Mutating a minibinder against a Hyphomicrobiales antitoxin

Target antitoxin: MDEECHYEELSLNNAKAVLSAPVDRAVAGEPTIITRHGREEAILVSFEEWERMSKAPSFTDLPLAFPAS

Starting minibinder: PPEEENVEVVAIIRLKSGHRALIRMRREDGGFRLEAYEEVDGNWVPLDLEIDSPFESIEEAALRMFDLIEIILEADEQ

Structure prediction before any mutation:
Amino acid sequence: MDEECHYEELSLNNAKAVLSAPVDRAVAGEPTIITRHGREEAILVSFEEWERMSKAPSFTDLPLAFPAS
Amino acid sequence: PPEEENVEVVAIIRLKSGHRALIRMRREDGGFRLEAYEEVDGNWVPLDLEIDSPFESIEEAALRMFDLIEIILEADEQ
Repeated sequence: MDEECHYEELSLNNAKAVLSAPVDRAVAGEPTIITRHGREEAILVSFEEWERMSKAPSFTDLPLAFPAS
Repeated sequence: PPEEENVEVVAIIRLKSGHRALIRMRREDGGFRLEAYEEVDGNWVPLDLEIDSPFESIEEAALRMFDLIEIILEADEQ
């Protein structure tokens, strides 16, 4: 069954304008997708969530693709 | 452990090659530290960037983190 995840998206310029808010959301377990020129370029997540993703034998098990918006 | 805990996040950045870069922000006694890495052959290798950690406030650290994301993406686009 296909499952769409809807992470909050924020342009890089807007992220700079709101500063710590996306960081605070990530700490609370709510990732934010950072976009640039309309493309999803980065994702901000908590270290705990990232560690959970990377608990496989190495750091190489990070997610390969961001969720579709 | 120190009173303040766990402001610790990562930004994972998608590069054209299919490789990734990563910026880690963590709280330390002197403020907030940023570290940057690039994925090379399944390993995270430190990037040689001038970051100026630590930062006294989370706002300053966040701004720098977002600036670093842009720097990394622009370098990738060459």

All structures and changes in binding described here come from a computer's assessment of predicted complexes, and none is measured.

1. What do A11I, in the binder's first strand, and E59D, in its second helix, do to the starting design? Prediction: the mutant scores above it and becomes the reference, the best design so far, on which further mutations are made. A11 only grazes target I43 and L44, whereas the larger isoleucine rests against L44. D59 stays against target L19, and this shorter acid forms hydrogen bonds with target S20, including its backbone. Nearby, binder M65 leaves target L44, and binder F66 trades target L12 for I34. Either the fuller nonpolar contact or the hydrogen bonding could help, but the mutations arrive together and neither can take the credit.

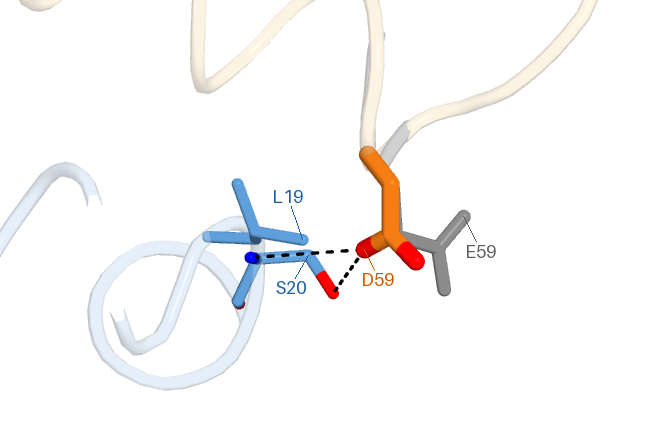
E59D beside target L19 and S20, with the old side chain in gray, the new one in orange and target residues in blue. Only one of the repeated predictions is pictured each time, with dashes for its possible hydrogen bonds; some don't hold up in repeat predictions, and the text doesn't count them.

2. How does the binder fare with V10Y in the first strand and F66L in the second helix? Prediction: it scores far below the reference, and both mutations are dropped. Y10 keeps the backbone hydrogen bond to target V45 and the contact with target F47, but leaves target W50 and meets the target's own F66. On the helix, the binder's F66 ring spans target A15, K16, L19, P22, I34 and L44, while leucine reaches only L12, A15 and K16. Tyrosine may be too bulky for the valine's place, and leucine may underfill the helix site; their shares of the loss are unknown.

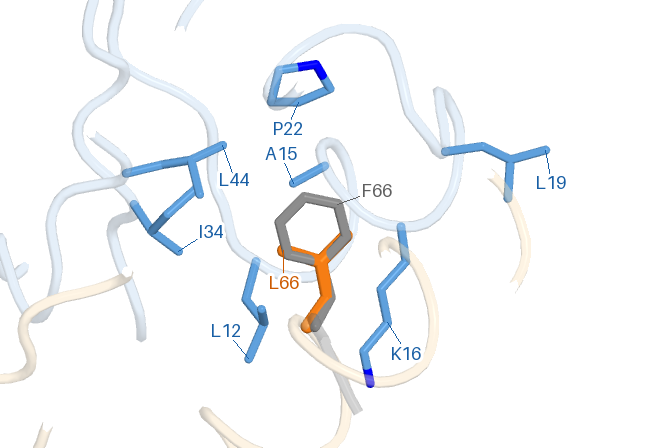
Binder F66L among target L12, A15, K16, L19, P22, I34 and L44.

3. What follows from I58L, in the second helix? Prediction: the mutant scores level with the reference, which stays as it is. Leucine keeps the isoleucine's contact with target S20 and adds target V23, while binder A62 loses touch with S20. Moving the branch of this nonpolar side chain seems to redistribute contact without adding much.

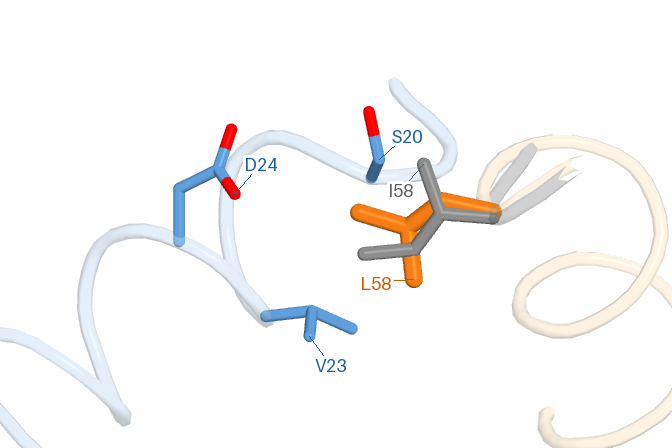
I58L near target S20, V23 and D24.

4. What happens when the binder carries F66M alone? Prediction: it scores about the same as the reference, and phenylalanine is retained. Methionine holds on to target A15, K16 and I34 and picks up L12, but gives up L19, P22 and L44. An aromatic ring therefore appears optional here, perhaps because a long, flexible nonpolar chain can adapt to the site. A smaller footprint at this position need not carry a cost.

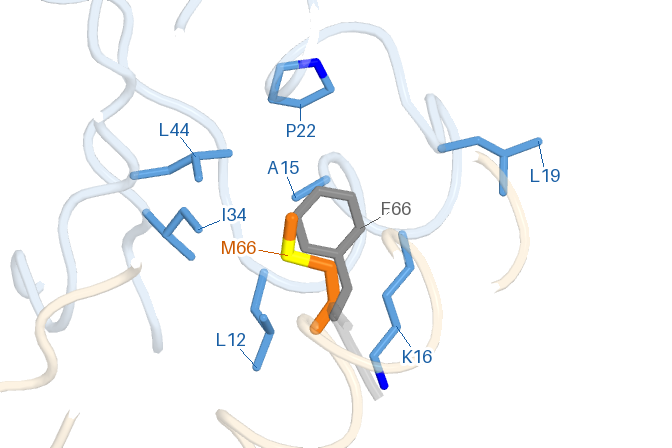
Binder F66M with target L12, A15, K16, L19, P22, I34 and L44.

5. Where do E8N and R14P in the first strand, with L22M in the second, place the design? Prediction: it scores above the reference, and all three mutations are carried forward. N8 preserves the backbone hydrogen bond to target F47 and also lies against that residue. M22 meets target W50 as leucine does. Proline, which has no backbone NH, loses the arginine's backbone hydrogen bond to target E41 and its contact with target F66. Elsewhere, binder E70 gains a salt bridge to target R36, while binder A62 and F66 part from target S20 and L44, respectively. These mixed changes do not clearly explain the gain.

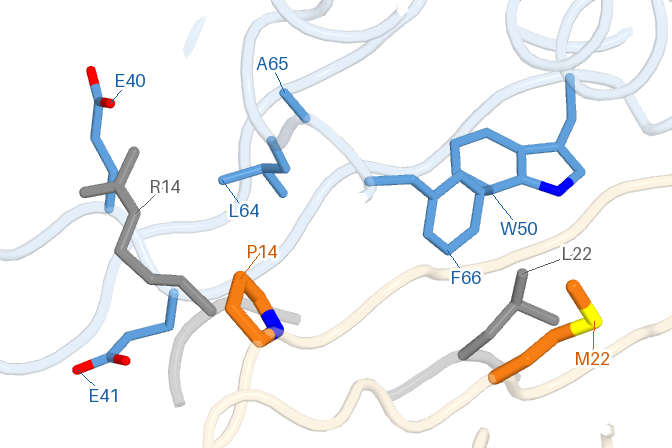
R14P and L22M with target E40, E41, W50, L64, A65 and F66.

6. What is the effect of pairing I58T with L63F along the second helix? Prediction: the pair scores on a par with the reference and is not kept. The smaller, more polar threonine only brushes target S20, where isoleucine sits closer. F63 covers target K16 and L19 just as leucine does, so the larger ring seems to find room but no new partner.

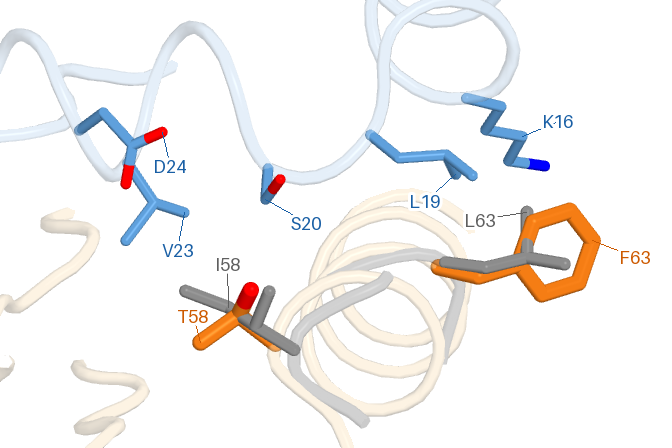
L63F and I58T alongside target K16, L19, S20, V23 and D24.

7. How does E3A, in the binder's first helix, compare? Prediction: there is no real change, and the reference stands. Glutamate makes only glancing contact with target D24 and V27, and alanine with V27 alone. Removing an acid near the acidic D24 might seem useful, but the position is probably too peripheral to matter.

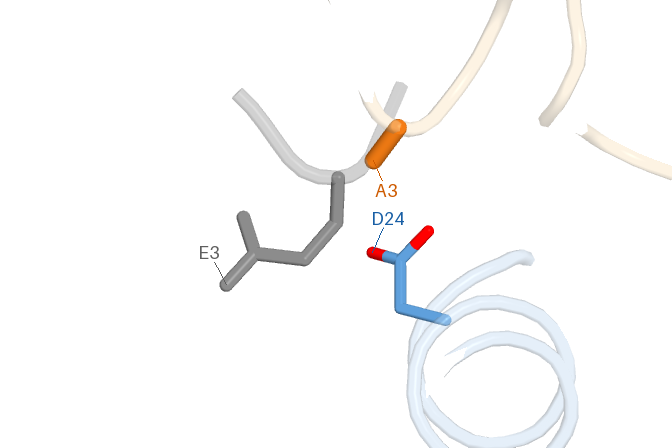
E3A near target D24.

8. What comes of E3S together with E60A and E70D in the second helix? Prediction: this mutant scores even with the reference and is set aside. S3 has no lasting contact with the target, nor does either residue at binder position 60. D70 loses the glutamate's contact with target L12 but preserves the salt bridges to target K16 and R36. That suggests a shorter acid is enough to pair with these basic residues.

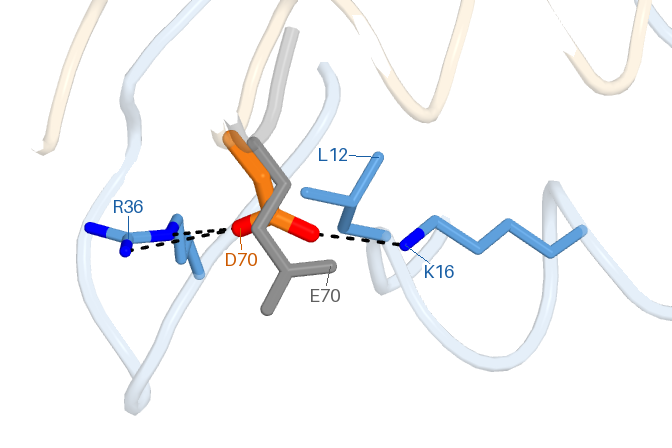
E70D with target L12, K16 and R36.

9. What does P1S, at the binder's N terminus, do? Prediction: the mutant scores above the reference and takes its place. Neither proline nor serine stays in contact with the target, and no contact changes elsewhere. Serine is more polar and leaves the backbone freer, but the interface offers no explanation for the result.

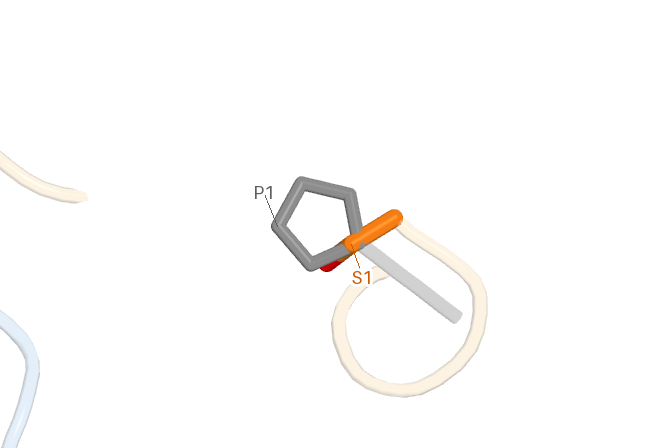
P1S, with no target residue close enough to be drawn.

10. How does the design respond to H19R in the second strand? Prediction: it scores much like the reference, so histidine stays. Arginine brings greater length and a dependable positive charge, yet like histidine it finds no steady partner on the target.

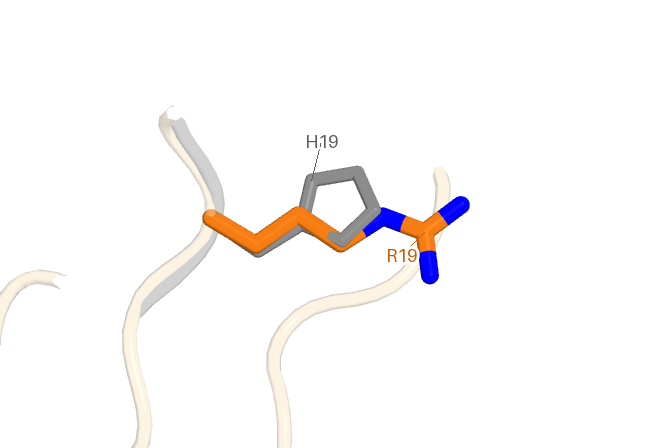
H19R, with the old binder laid onto the new pose and no target residue near enough to show.

11. What is the result of L63K in the second helix? Prediction: the mutant ties with the reference and is not adopted. Leucine touches target K16 and L19, and lysine keeps only L19. The hydrocarbon stretch of lysine can plausibly stand in for leucine while its charged tip avoids the like charge of K16.

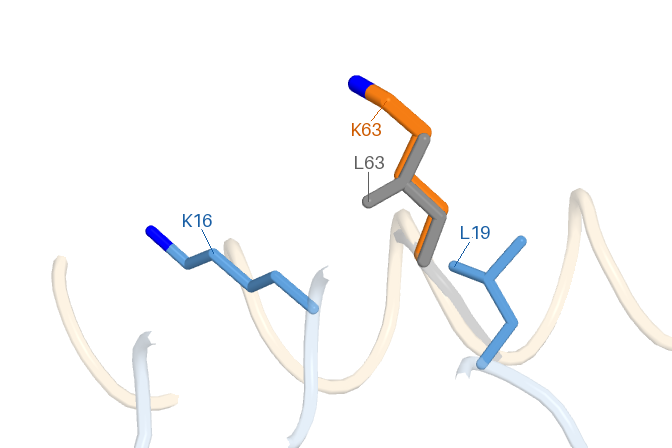
L63K next to target K16 and L19.

12. How do V10F in the first strand and E70Y in the second helix fare together? Prediction: they score below the reference and are discarded. F10 retains the backbone hydrogen bond to target V45 and still meets F47, but exchanges the valine's snug fit against target V45 and W50 for target F66. Binder R20 and M22 also lose W50. Y70, being uncharged, forfeits the salt bridges to target K16 and R36 and scarcely reaches L12. Either mutation could be responsible, although both aromatic replacements for V10 coincide with losing its W50 contact, which hints that a compact side chain fits best.

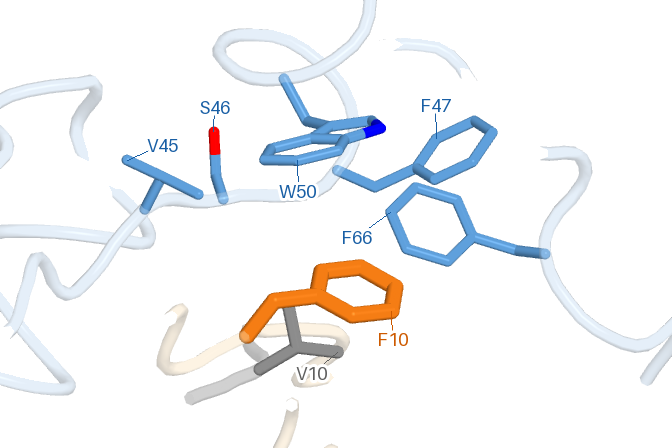
V10F among target V45, S46, F47, W50 and F66.

13. What happens with N6W in the first helix and L73Y and E77Q in the second? Prediction: the mutant scores below the reference, and none of the three is kept. W6 loses the asparagine's faint contact with target V27. Y73 lies against target E41, as leucine does, and adds hydrogen bonds to it, including to its backbone. Neutral Q77 gives up the salt bridge to target R36. Losing that charge pair, or leaving a large tryptophan without a target partner, may outweigh the new hydrogen bonds.

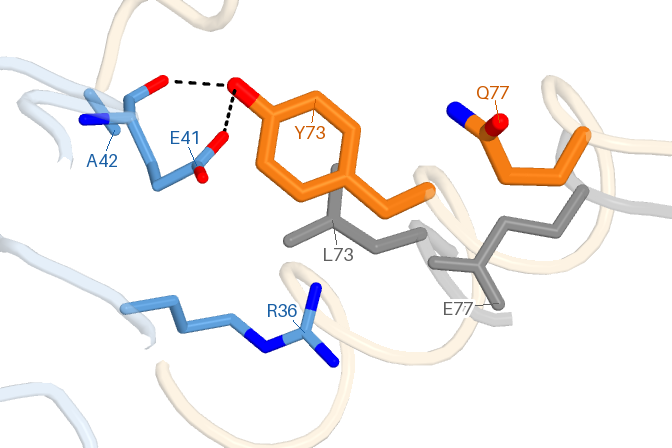
L73Y and E77Q with target R36, E41 and A42.

14. Where does a mutant with N8M and R20K in the strands and L63F in the second helix land? Prediction: it scores level with the reference, which is unchanged. M8 keeps the backbone hydrogen bond to target F47 while its packing shifts from F47 to target V27. K20 loses the arginine's contacts with target W50 and P67 and only skims target L64. F63 again meets target K16 and L19. Binder E4 and V7 come against target F47 as binder R24 leaves it, so gains and losses may balance.

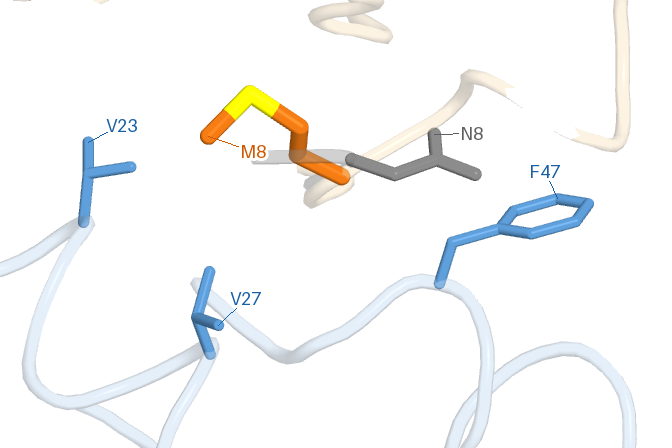
N8M near target V23, V27 and F47.

15. What do E3M, I11A and D67I, spread over both helices and the first strand, do in combination? Prediction: they score about the same as the reference and are left behind. M3 remains at the fringe of target D24 and V27. A11 withdraws from target L44, but binder M65 regains that contact and may compensate. I67 cannot form the aspartate's salt bridge to target K16, and binder E70 loses its bridge to target R36. In this combination, neither I11 nor D67 appears essential.

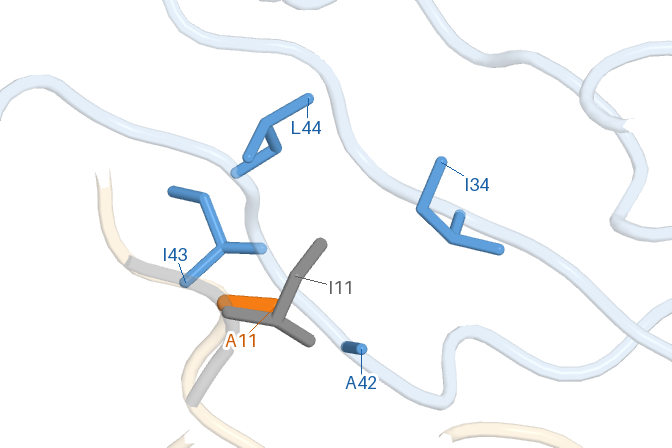
I11A with target I34, A42, I43 and L44.

16. What is the outcome of I13R in the first strand? Prediction: the mutant scores neither above nor below the reference, and isoleucine remains. I13 hardly reaches target E41 and A42, whereas arginine lies along E41 with a salt bridge and a backbone hydrogen bond. At the strand's other end, the backbone bond to target F47 passes from binder N8 to V7, and binder N8 replaces V9 against target V23. This rearrangement may offset the benefit of matching charges.

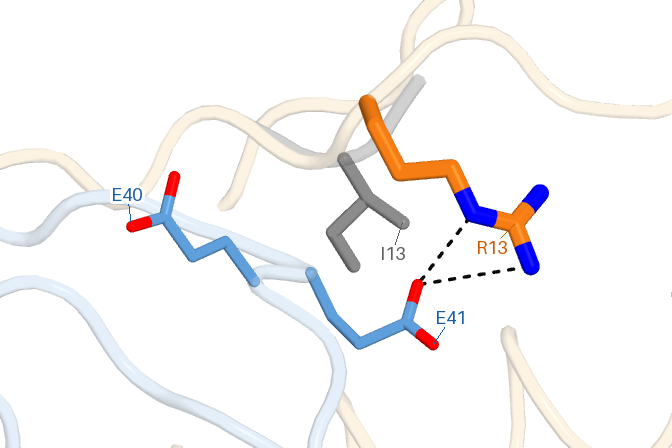
I13R beside target E40 and E41, with the old binder laid onto the new pose.

17. How does the binder do with M22R and R24K in the second strand and I58A in the second helix? Prediction: it scores below the reference, so these mutations are rejected. R22 loses the methionine's contact with target W50, K24 preserves the arginine's contact with target F47, and the small A58 falls away from target S20. Binder F66 also loses target L19. Replacing a nonpolar partner of W50 with a charged one is a plausible cause, but it cannot be separated from the other changes.

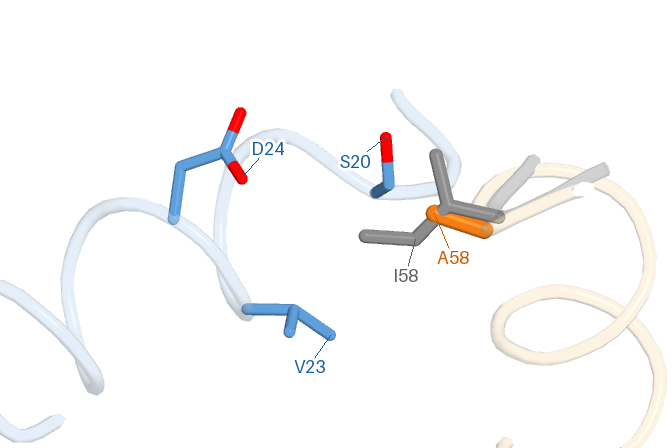
I58A near target S20, V23 and D24.

18. What does D59P do in the second helix? Prediction: it scores on a par with the reference, and aspartate is kept. Proline gives up the hydrogen bonds to target S20 but nestles against L19 and S20, while binder I58 gains target V23. Close nonpolar contact can apparently substitute for hydrogen bonding here.

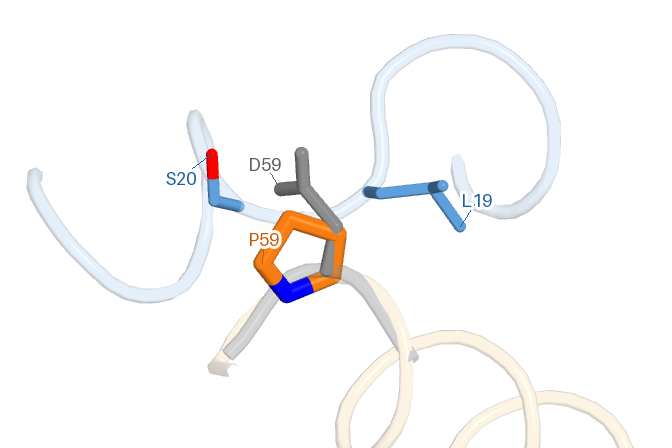
D59P beside target L19 and S20.

The best design overall is mutant 9, which carries P1S, E8N, A11I, R14P, L22M and E59D and scores far above the starting design in predicted binding.

Final sequence: SPEEENVNVVIIIPLKSGHRAMIRMRREDGGFRLEAYEEVDGNWVPLDLEIDSPFESIDEAALRMFDLIEIILEADEQ

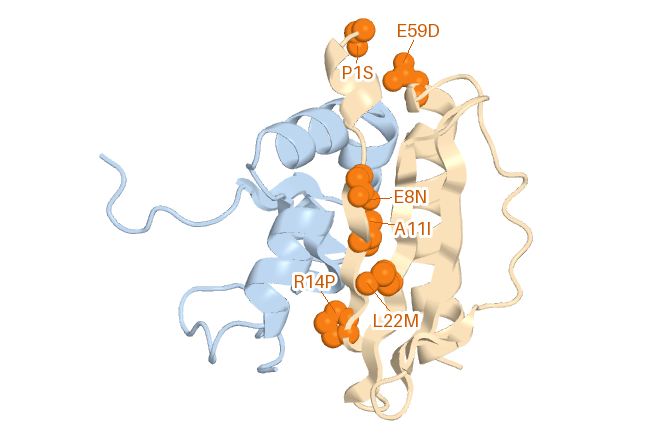
The whole final complex, with the target in pale blue, the binder in pale orange and side chains that differ from the start as orange spheres.

Against this target, the predictions favor a binder strand whose backbone at positions 8, 10 and 12 hydrogen bonds to target F47, V45 and I43. They favor a compact valine at binder position 10, with nonpolar side chains at 12 and 22 helping it cover target W50. Binder V9, I11 and M25 extend the nonpolar surface over target V23 and L44.

On the binder's second helix, they favor a sizeable nonpolar residue at position 66, phenylalanine or methionine, against target A15, K16 and I34. Acids at binder positions 67, 70, 74 and 77 complement target K16 and R36, though not every salt bridge seems necessary. Position 59 accepts aspartate or proline beside target L19 and S20, and positions 3, 58 and 63 tolerate several side chains. S1 is favored for no visible reason, and N8, P14 and M22 improve the design as a group.

The changes to avoid are an aromatic ring at binder position 10, arginine at 22, and loss of the acid at 70 or 77. Each occurs only alongside other mutations, so these cautions are inferences, and companions such as F66L, N6W, L73Y and I58A remain under suspicion too.